# Interface variants of a minibinder against a bacterial DUF2958 domain-containing protein

Target, a bacterial DUF2958 domain-containing protein or one domain of it: MKLMTQEIRRLLPPLDSPAGQGGDAVAYAKYFTPDSSWSWWAVSFDGEDTFFGLVQGLETELGYFSLAELQSLRGPMGLAVERDLYWRPQPLREIAPDLFRRDPTERNPPGDHPARSPHVPNPT

Starting minibinder, 66 residues: DDLSPEEEKEEYQEEAVAVIRVFANPVKSGADPDFVVQALRNYVEKFSGSISFDDALAIFNEFLAQ

Predicted structure:
């Protein structure tokens, strides 16, 4: 399954765009592991490999994640990451309202975060 | 990038049946069916209405019986 399409590439603003920041940033793509609990929502893309958006594992947090790492990732049953083909674009505030209740910019700084690793959490 | 959205969904429905078959493999190897069925439910719920859990479970049980 193709994770990055021409349509999604056209819709995603660059990483530094104001359109990809805060609770009003629109997630145009959702990715998920079929055989574990990880999900990703993309609101911006550098045109090459790096997304910014929401990363859900044990917790849901903002972070950066890699297209190439998502494409190579395999879950505990050997299943690849999938793109939600029925995903309807919506703002981050609708996906994770607790992160954006008062001041989205204070609760939503861009930056490095170890939980942004595309590796699926193993049950071990 | 050449598939239309409709073509992509059709191809992916066939792939979803194949994914459900993969969920049956751990049970055939002795895994607890309850854990695998919960994983199947989580998979179906991640799709925004592409297949019902009852239909996915029926497919899953067919593969277990093979």
């Amino acid at each position: 399954m193709k994770l990055m399409t021409q349509e999604i590439r056209r819709l995603l603003p660059p990483l530094d765009s104001p359109a990809g920041q805060g609770g009003d940033a629109v997630a145009y793509a959702k990715y998920f592991t079929p055989d574990s609990s990880w999900s990703w929502w993309a609101v911006s893309f550098d045109g090459e490999d790096t997304f910014f958006g929401l990363v859900q594992g044990l917790e849901t947090e903002l972070g950066y994640f890699s297209l190439a790492e998502l494409q190579s990732l395999r879950g505990p049953m050997g299943l690849a990451v999938e793109r939600d083909l029925y995903w309807r674009p919506q703002p981050l505030r609708e996906i994770a309202p607790d992160l954006f209740r008062r001041d989205p910019t204070e609760r939503n700084p861009p930056g490095d975060h170890p939980a942004r690793s595309p590796h699926v959490p193993n049950p071990t | 990038d050449d598939l239309s959205p409709e073509e992509e969904k059709e191809e992916y429905q066939e792939e979803a049946v194949a994914v459900i078959r993969v969920f049956a493999n751990p049970v055939k190897s002795g895994a607890d069916p309850d854990f695998v069925v919960q994983a199947l439910r989580n998979y179906v719920e991640k799709f925004s209405g592409s297949i019902s859990f009852d239909d996915a479970l029926a497919i899953f049980n067919e593969f277990l019986a093979q």

The site consisted mostly of target loops. Binder helix 1 ran from target Met1 and the Glu82 to Tyr86 segment toward the hydrophobic target residues Met77 and Leu79. Binder helix 2 lay against target Phe32 to Ser36, and the loop after it reached target Asp84 and Tyr86. The binder's N-terminus sat beside target Lys2 and Gln6.

All structures and binding effects described here came from computation, and none was measured. Each variant carried one binder mutation and was compared with the reference, the best design up to that point.

## Helix 2 and the region around target Glu82

The first variant placed Val44Ala in helix 2 of the starting design, where the valine had no consistent contact with the target. The predicted effect was neutral, and Val44 was retained. Alanine did not engage the target either, which probably explained why shortening the side chain mattered so little.

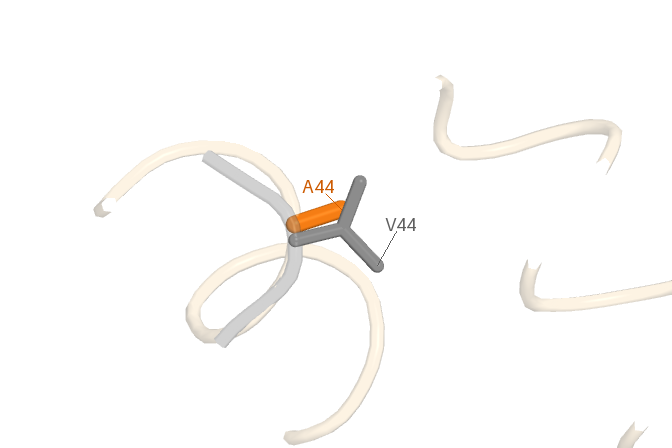
Val44Ala, with the old side chain in gray and the new one in orange; target residues, blue in the close-ups, are too distant to appear here. Each close-up shows one of several predicted models, with close polar atoms joined by dashes; the text follows the consensus of the predictions, so the two can differ.

Ala39Val, also in helix 2, enlarged a residue that only grazed target Met77. The mutation was predicted to destabilize the complex and was dropped. The variant could not be placed reliably on the target. Valine is bulkier and less favorable in helices than alanine, and either property may have contributed.

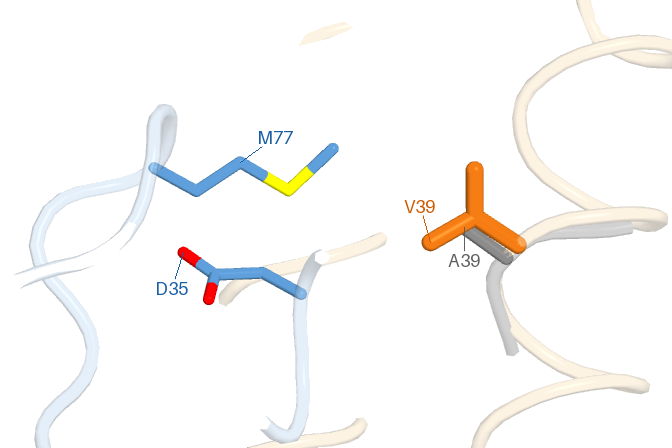
Ala39Val beside target Asp35 and Met77.

In helix 1, Glu15Ile replaced a glutamate that had only marginal contact with target Met1. The predicted effect was positive, and this variant became the reference. Ile15 packed against target Met1 and Glu82. Binder Tyr43 gained packing and a hydrogen bond with the same Glu82, while binder Lys9 lost its contact with target Tyr86. Removing a negative charge near the target's carboxylate was a plausible source of the gain.

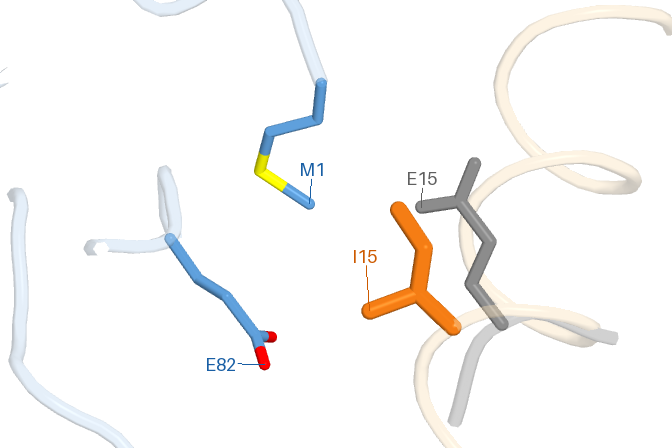
Glu15Ile with target Met1 and Glu82.

Ile15Asn then exchanged that isoleucine, which rested on target Met1 and Glu82, for a small polar residue. It was expected neither to help nor to hurt, so Ile15 stayed. Asn15 hydrogen-bonded to target Glu82, while binder Tyr43 stopped packing there and a backbone hydrogen bond between binder Ser48 and target Asp84 disappeared. The tie suggested that losing the charge at position 15 mattered more than adding hydrophobic surface.

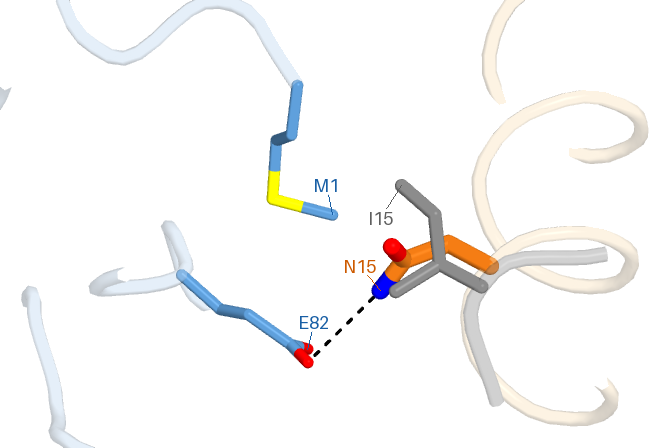
Ile15Asn with target Met1 and Glu82.

## Helix 1, from target Arg83 to Met77

Glu8Lys reversed the charge of a helix 1 residue that formed a salt bridge with target Arg83 and lay against target Leu85. The predicted effect was negative, and Glu8 was kept. No dependable binding arrangement emerged. The likely cause was that lysine could not pair with the arginine and would instead bring a like charge near it.

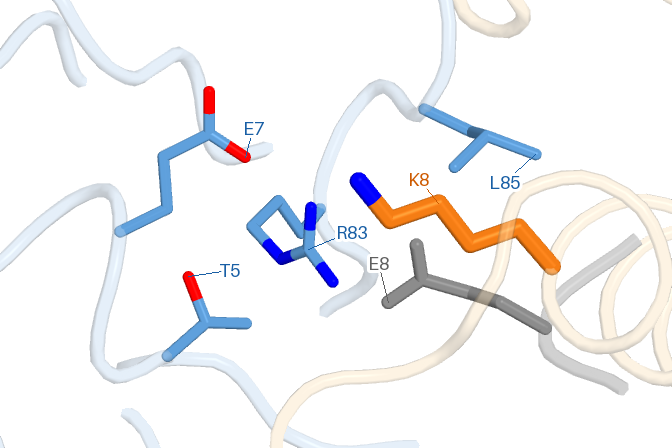
Glu8Lys, superimposed on the reference's pose, with target Thr5, Glu7, Arg83 and Leu85.

Further along the helix, Val22Asn altered a residue nestled against target Met77 and Leu79. This mutation was predicted to destabilize the complex strongly and was not carried forward. The variant's position on the target was uncertain. An amide is costly to bury without hydrogen-bond partners, so it probably suited these nonpolar neighbors much less than valine did.

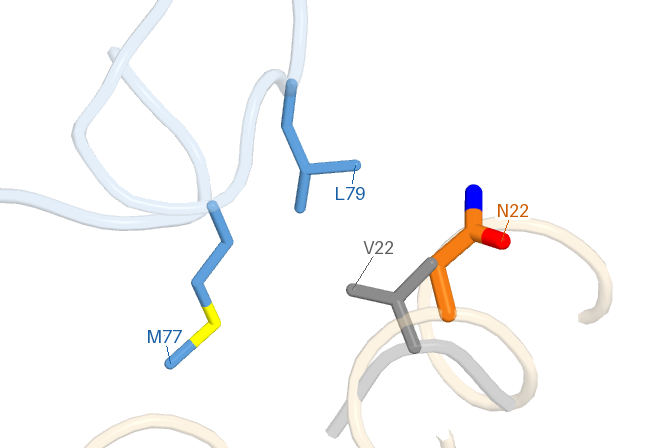
Val22Asn with target Met77 and Leu79.

Tyr12Trp enlarged a helix 1 ring that contacted target Met1 and Leu85. Predicted stability was essentially unchanged, and the reference kept its tyrosine. Trp12 preserved those contacts, reached target Tyr86 and hydrogen-bonded to target Glu82, while the backbone hydrogen bond between binder Ser48 and target Asp84 was lost. The site appeared to accept either aromatic residue, with no net benefit from the added contacts.

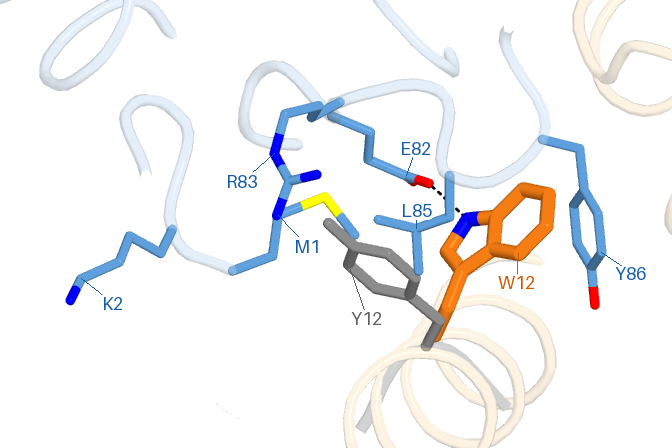
Tyr12Trp among target Met1, Lys2, Glu82, Arg83, Leu85 and Tyr86.

Glu8Met put an uncharged, flexible side chain in place of the glutamate that paired with target Arg83 and touched target Leu85. It was expected to hurt severely and was discarded. No trustworthy model of the complex resulted. As with lysine, loss of the salt bridge was the probable cause, although this did not explain why methionine fared worse than a charge reversal.

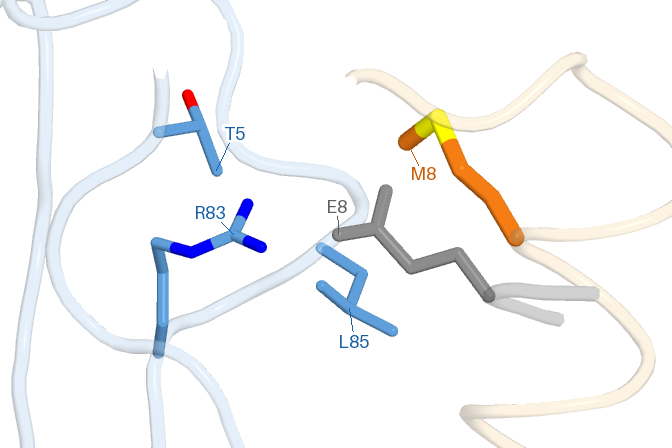
Glu8Met with target Thr5, Arg83 and Leu85.

Glu11Ala trimmed a helix 1 glutamate that merely brushed target Met1. The predicted effect was negative, leaving the reference as it was. The variant had no well-defined placement on the target, and the glutamate's faint contact offered little explanation for the loss.

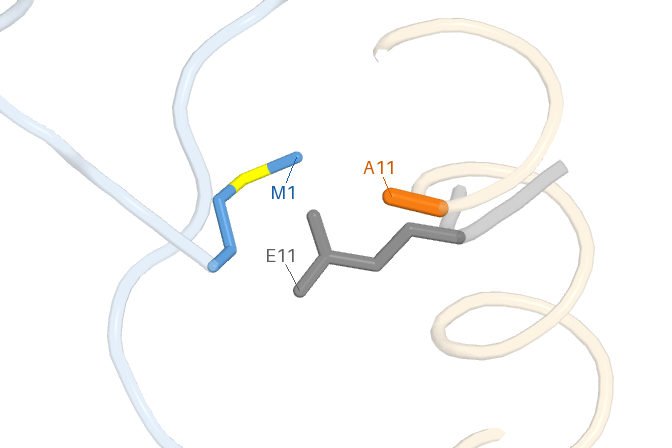
Glu11Ala next to target Met1.

At the far end of helix 1, Pro26Gln replaced a proline that lay against target Met77. The mutation was predicted to stabilize the complex greatly, and it joined Ile15 in the reference. Gln26 still packed against Met77, while binder Val22 lost its contact with that target residue and binder Ser48 lost its hydrogen bonds to target Asp84. These contacts did not account for the gain. One possibility was a more favorable helical backbone, since proline restricts the chain and lacks an amide hydrogen.

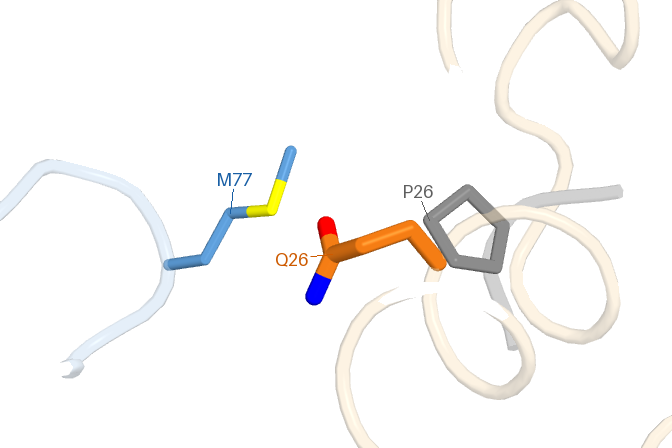
Pro26Gln next to target Met77.

## The N-terminal regions of both chains

In the updated reference, binder Glu11 packed against target Met1, and Glu11Val substituted a short, branched side chain. The predicted effect was negative, so Glu11 remained. Val11 made no lasting target contact, and binder Ile15 lost touch with target Glu82, although binder Phe23 gained contact with target Leu79. Valine may have been too short to reach the methionine, as alanine would also have been.

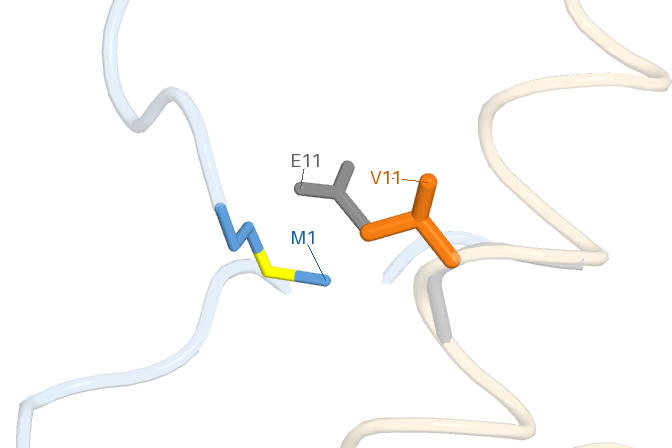
Glu11Val next to target Met1.

Glu11Trp replaced the same glutamate, which leaned on target Met1, with a large aromatic residue. Strong destabilization was predicted, and the variant was set aside. Trp11 only skimmed Met1, and binder Ile15 again lost target Glu82. New contacts from binder Lys9, Phe23 and Ser48 to target Tyr86, Asp35 and Asp84, respectively, did not compensate. With small, branched and bulky replacements all disfavored, the position seemed to suit glutamate's flexible reach, its charge, or both.

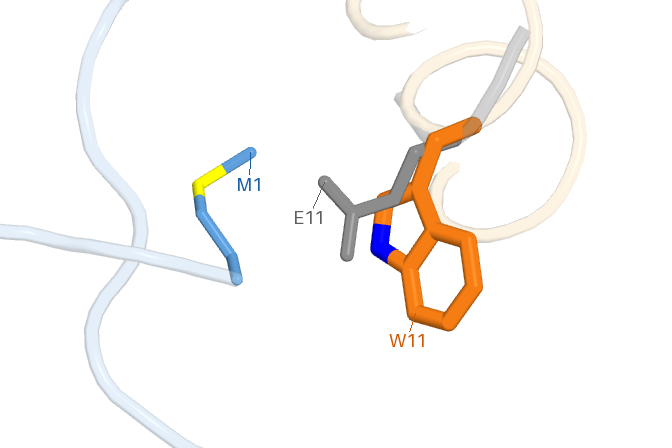
Glu11Trp next to target Met1.

Lys9Leu removed a charge from a helix 1 position in glancing contact with target Leu85 and Tyr86. The predicted effect was negligible, and Lys9 was retained. Leu9 made only light contact with Tyr86, consistent with a peripheral position where neither side chain contributed much.

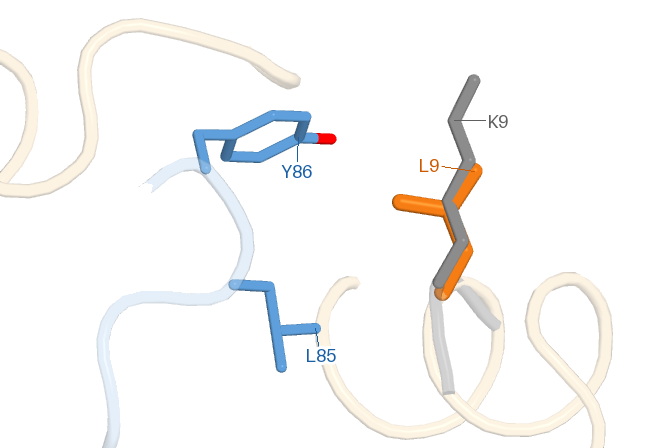
Lys9Leu with target Leu85 and Tyr86.

Glu8Lys recurred in the reference containing Gln26, where the glutamate still bridged to target Arg83 and packed against target Leu85. It was again expected to hurt and was not adopted. Lys8 lacked the salt bridge and only grazed target Leu85 and Tyr86, while binder Tyr12 lost contact with target Met1. Binder Asp1 gained a hydrogen bond to the backbone of target Gln6, and binder Asp2 paired with target Arg10 but approached the like-charged target Glu7. These changes apparently could not replace the pairing with Arg83.

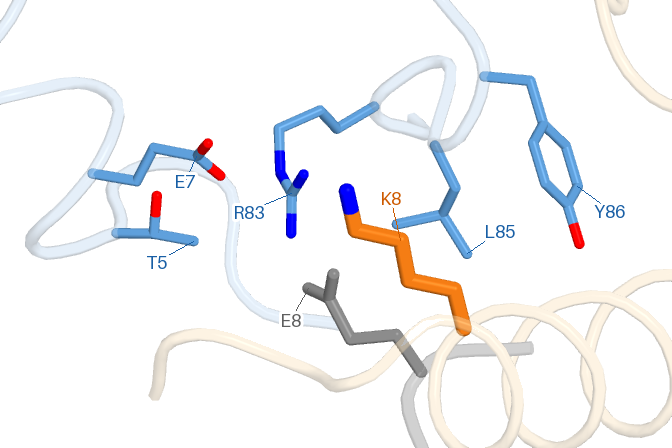
Glu8Lys with target Thr5, Glu7, Arg83, Leu85 and Tyr86.

Asp2Tyr changed the binder's N-terminal loop. There the aspartate formed a salt bridge with target Lys2, packed against target Thr5 and Gln6, and hydrogen-bonded to the Gln6 backbone. The mutation was predicted to destabilize the complex, and Asp2 stayed. Tyr2 found no stable partner, though binder Ser48 regained its hydrogen bonds to target Asp84. A large neutral ring probably could not reproduce the short carboxylate's charge pairing and geometry.

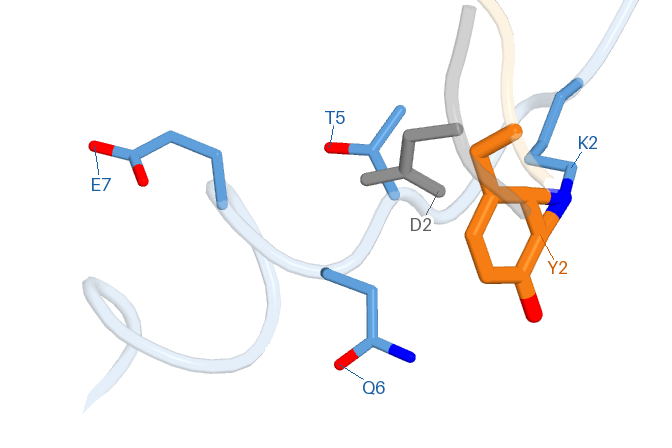
Asp2Tyr with target Lys2, Thr5, Gln6 and Glu7.

## The surface around target Glu82 and Phe32

Ile15Met lengthened the helix 1 side chain that sat against target Met1 and Glu82. The predicted effect was negative, and isoleucine was kept. Met15 touched the same residues, and binder Lys9 gained contact with target Tyr86, so the contacts gave no clear reason. Because asparagine had matched isoleucine earlier, the position may have preferred a compact neutral residue to a long, flexible one.

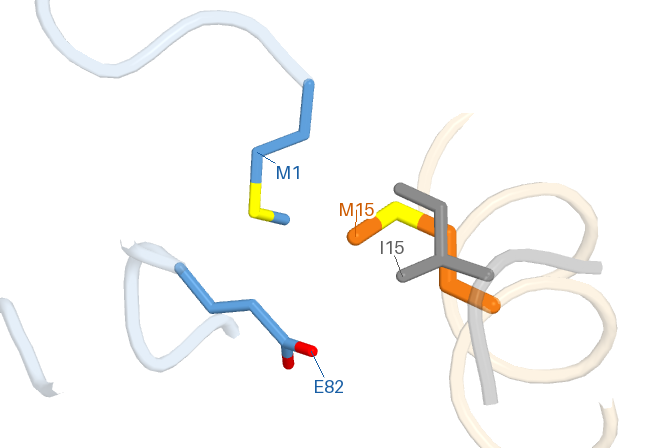
Ile15Met with target Met1 and Glu82.

Phe47Arg introduced a positive charge into helix 2. The phenylalanine had touched target Phe32 in the starting design but had no persistent target contact in the current reference. The predicted effect was strongly positive, and the variant became the reference. Arg47 packed against target Phe32 and formed a salt bridge with target Glu82. Binder Tyr12 also gained contact with target Asp84 and a hydrogen bond to the backbone of target Leu85, and binder Lys9 settled against target Tyr86. Arginine probably suited this spot because its long side chain could lie along the ring while delivering a charge to the carboxylate.

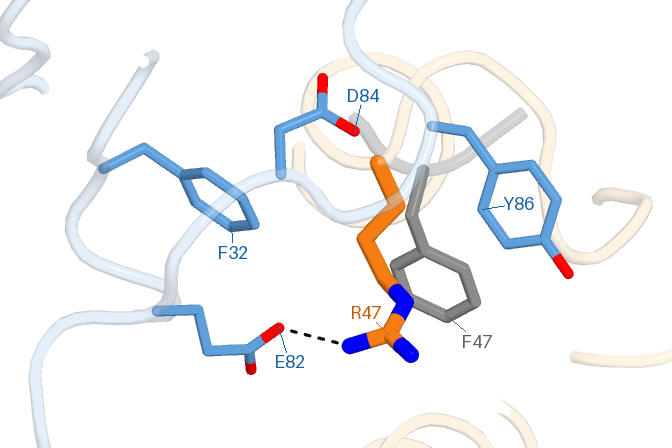
Phe47Arg with target Phe32, Glu82, Asp84 and Tyr86.

Arg47Tyr exchanged that arginine, with its packing against target Phe32 and salt bridge to target Glu82, for a neutral aromatic residue. It was expected to hurt substantially, and Arg47 was retained. Tyr47 contacted both target residues and hydrogen-bonded to Glu82. However, binder Tyr12 lost its newly gained interactions, and binder Ser48 lost contact with target Tyr86. Both phenylalanine and tyrosine fell well short of arginine, which pointed to the positive charge as the important feature.

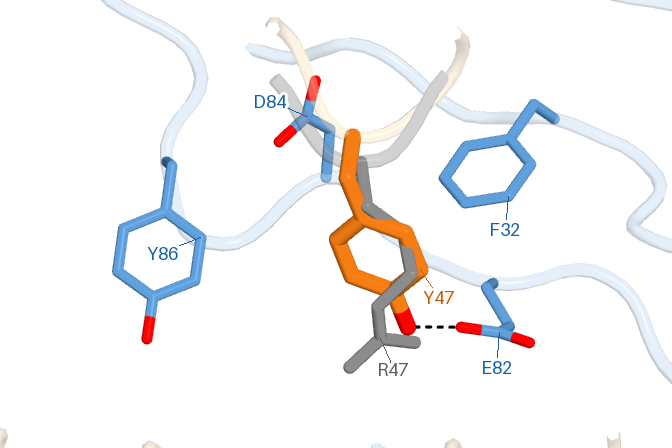
Arg47Tyr with target Phe32, Glu82, Asp84 and Tyr86.

## The interface as a whole

The highest-ranked design had the sequence: DDLSPEEEKEEYQEIAVAVIRVFANQVKSGADPDFVVQALRNYVEKRSGSISFDDALAIFNEFLAQ

It carried Glu15Ile, Pro26Gln and Phe47Arg. It was predicted to form a far more stable complex than the starting design, and its interface was modelled with confidence.

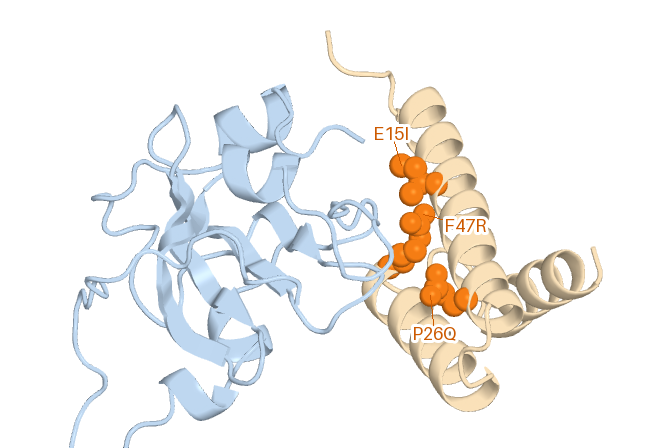
The whole final complex, with the target in pale blue, the binder in pale orange and the side chains that differ from the start as orange spheres.

Overall, the predictions favored a binder that complemented the target's charges. This meant arginine at position 47 for target Glu82 and the neighboring Phe32, glutamate at position 8 for target Arg83, and aspartate at position 2 for target Lys2. Near target Met1, they favored glutamate at position 11, either tyrosine or tryptophan at 12, and a compact neutral residue at 15. Around target Met77 and Leu79, they favored nonpolar valine at position 22 and glutamine over proline at 26. Binder Val19, Phe23, Tyr43, Lys46, Ser48 and Ser50 completed the modelled interface but were never varied, while positions 9 and 44 tolerated the substitutions tried.

The predictions weighed against giving up the acidic residues at binder positions 2, 8 and 11. They also disfavored glutamate or methionine at 15, polar asparagine at 22, valine in place of alanine at 39, and a neutral aromatic ring in place of the positive charge at 47.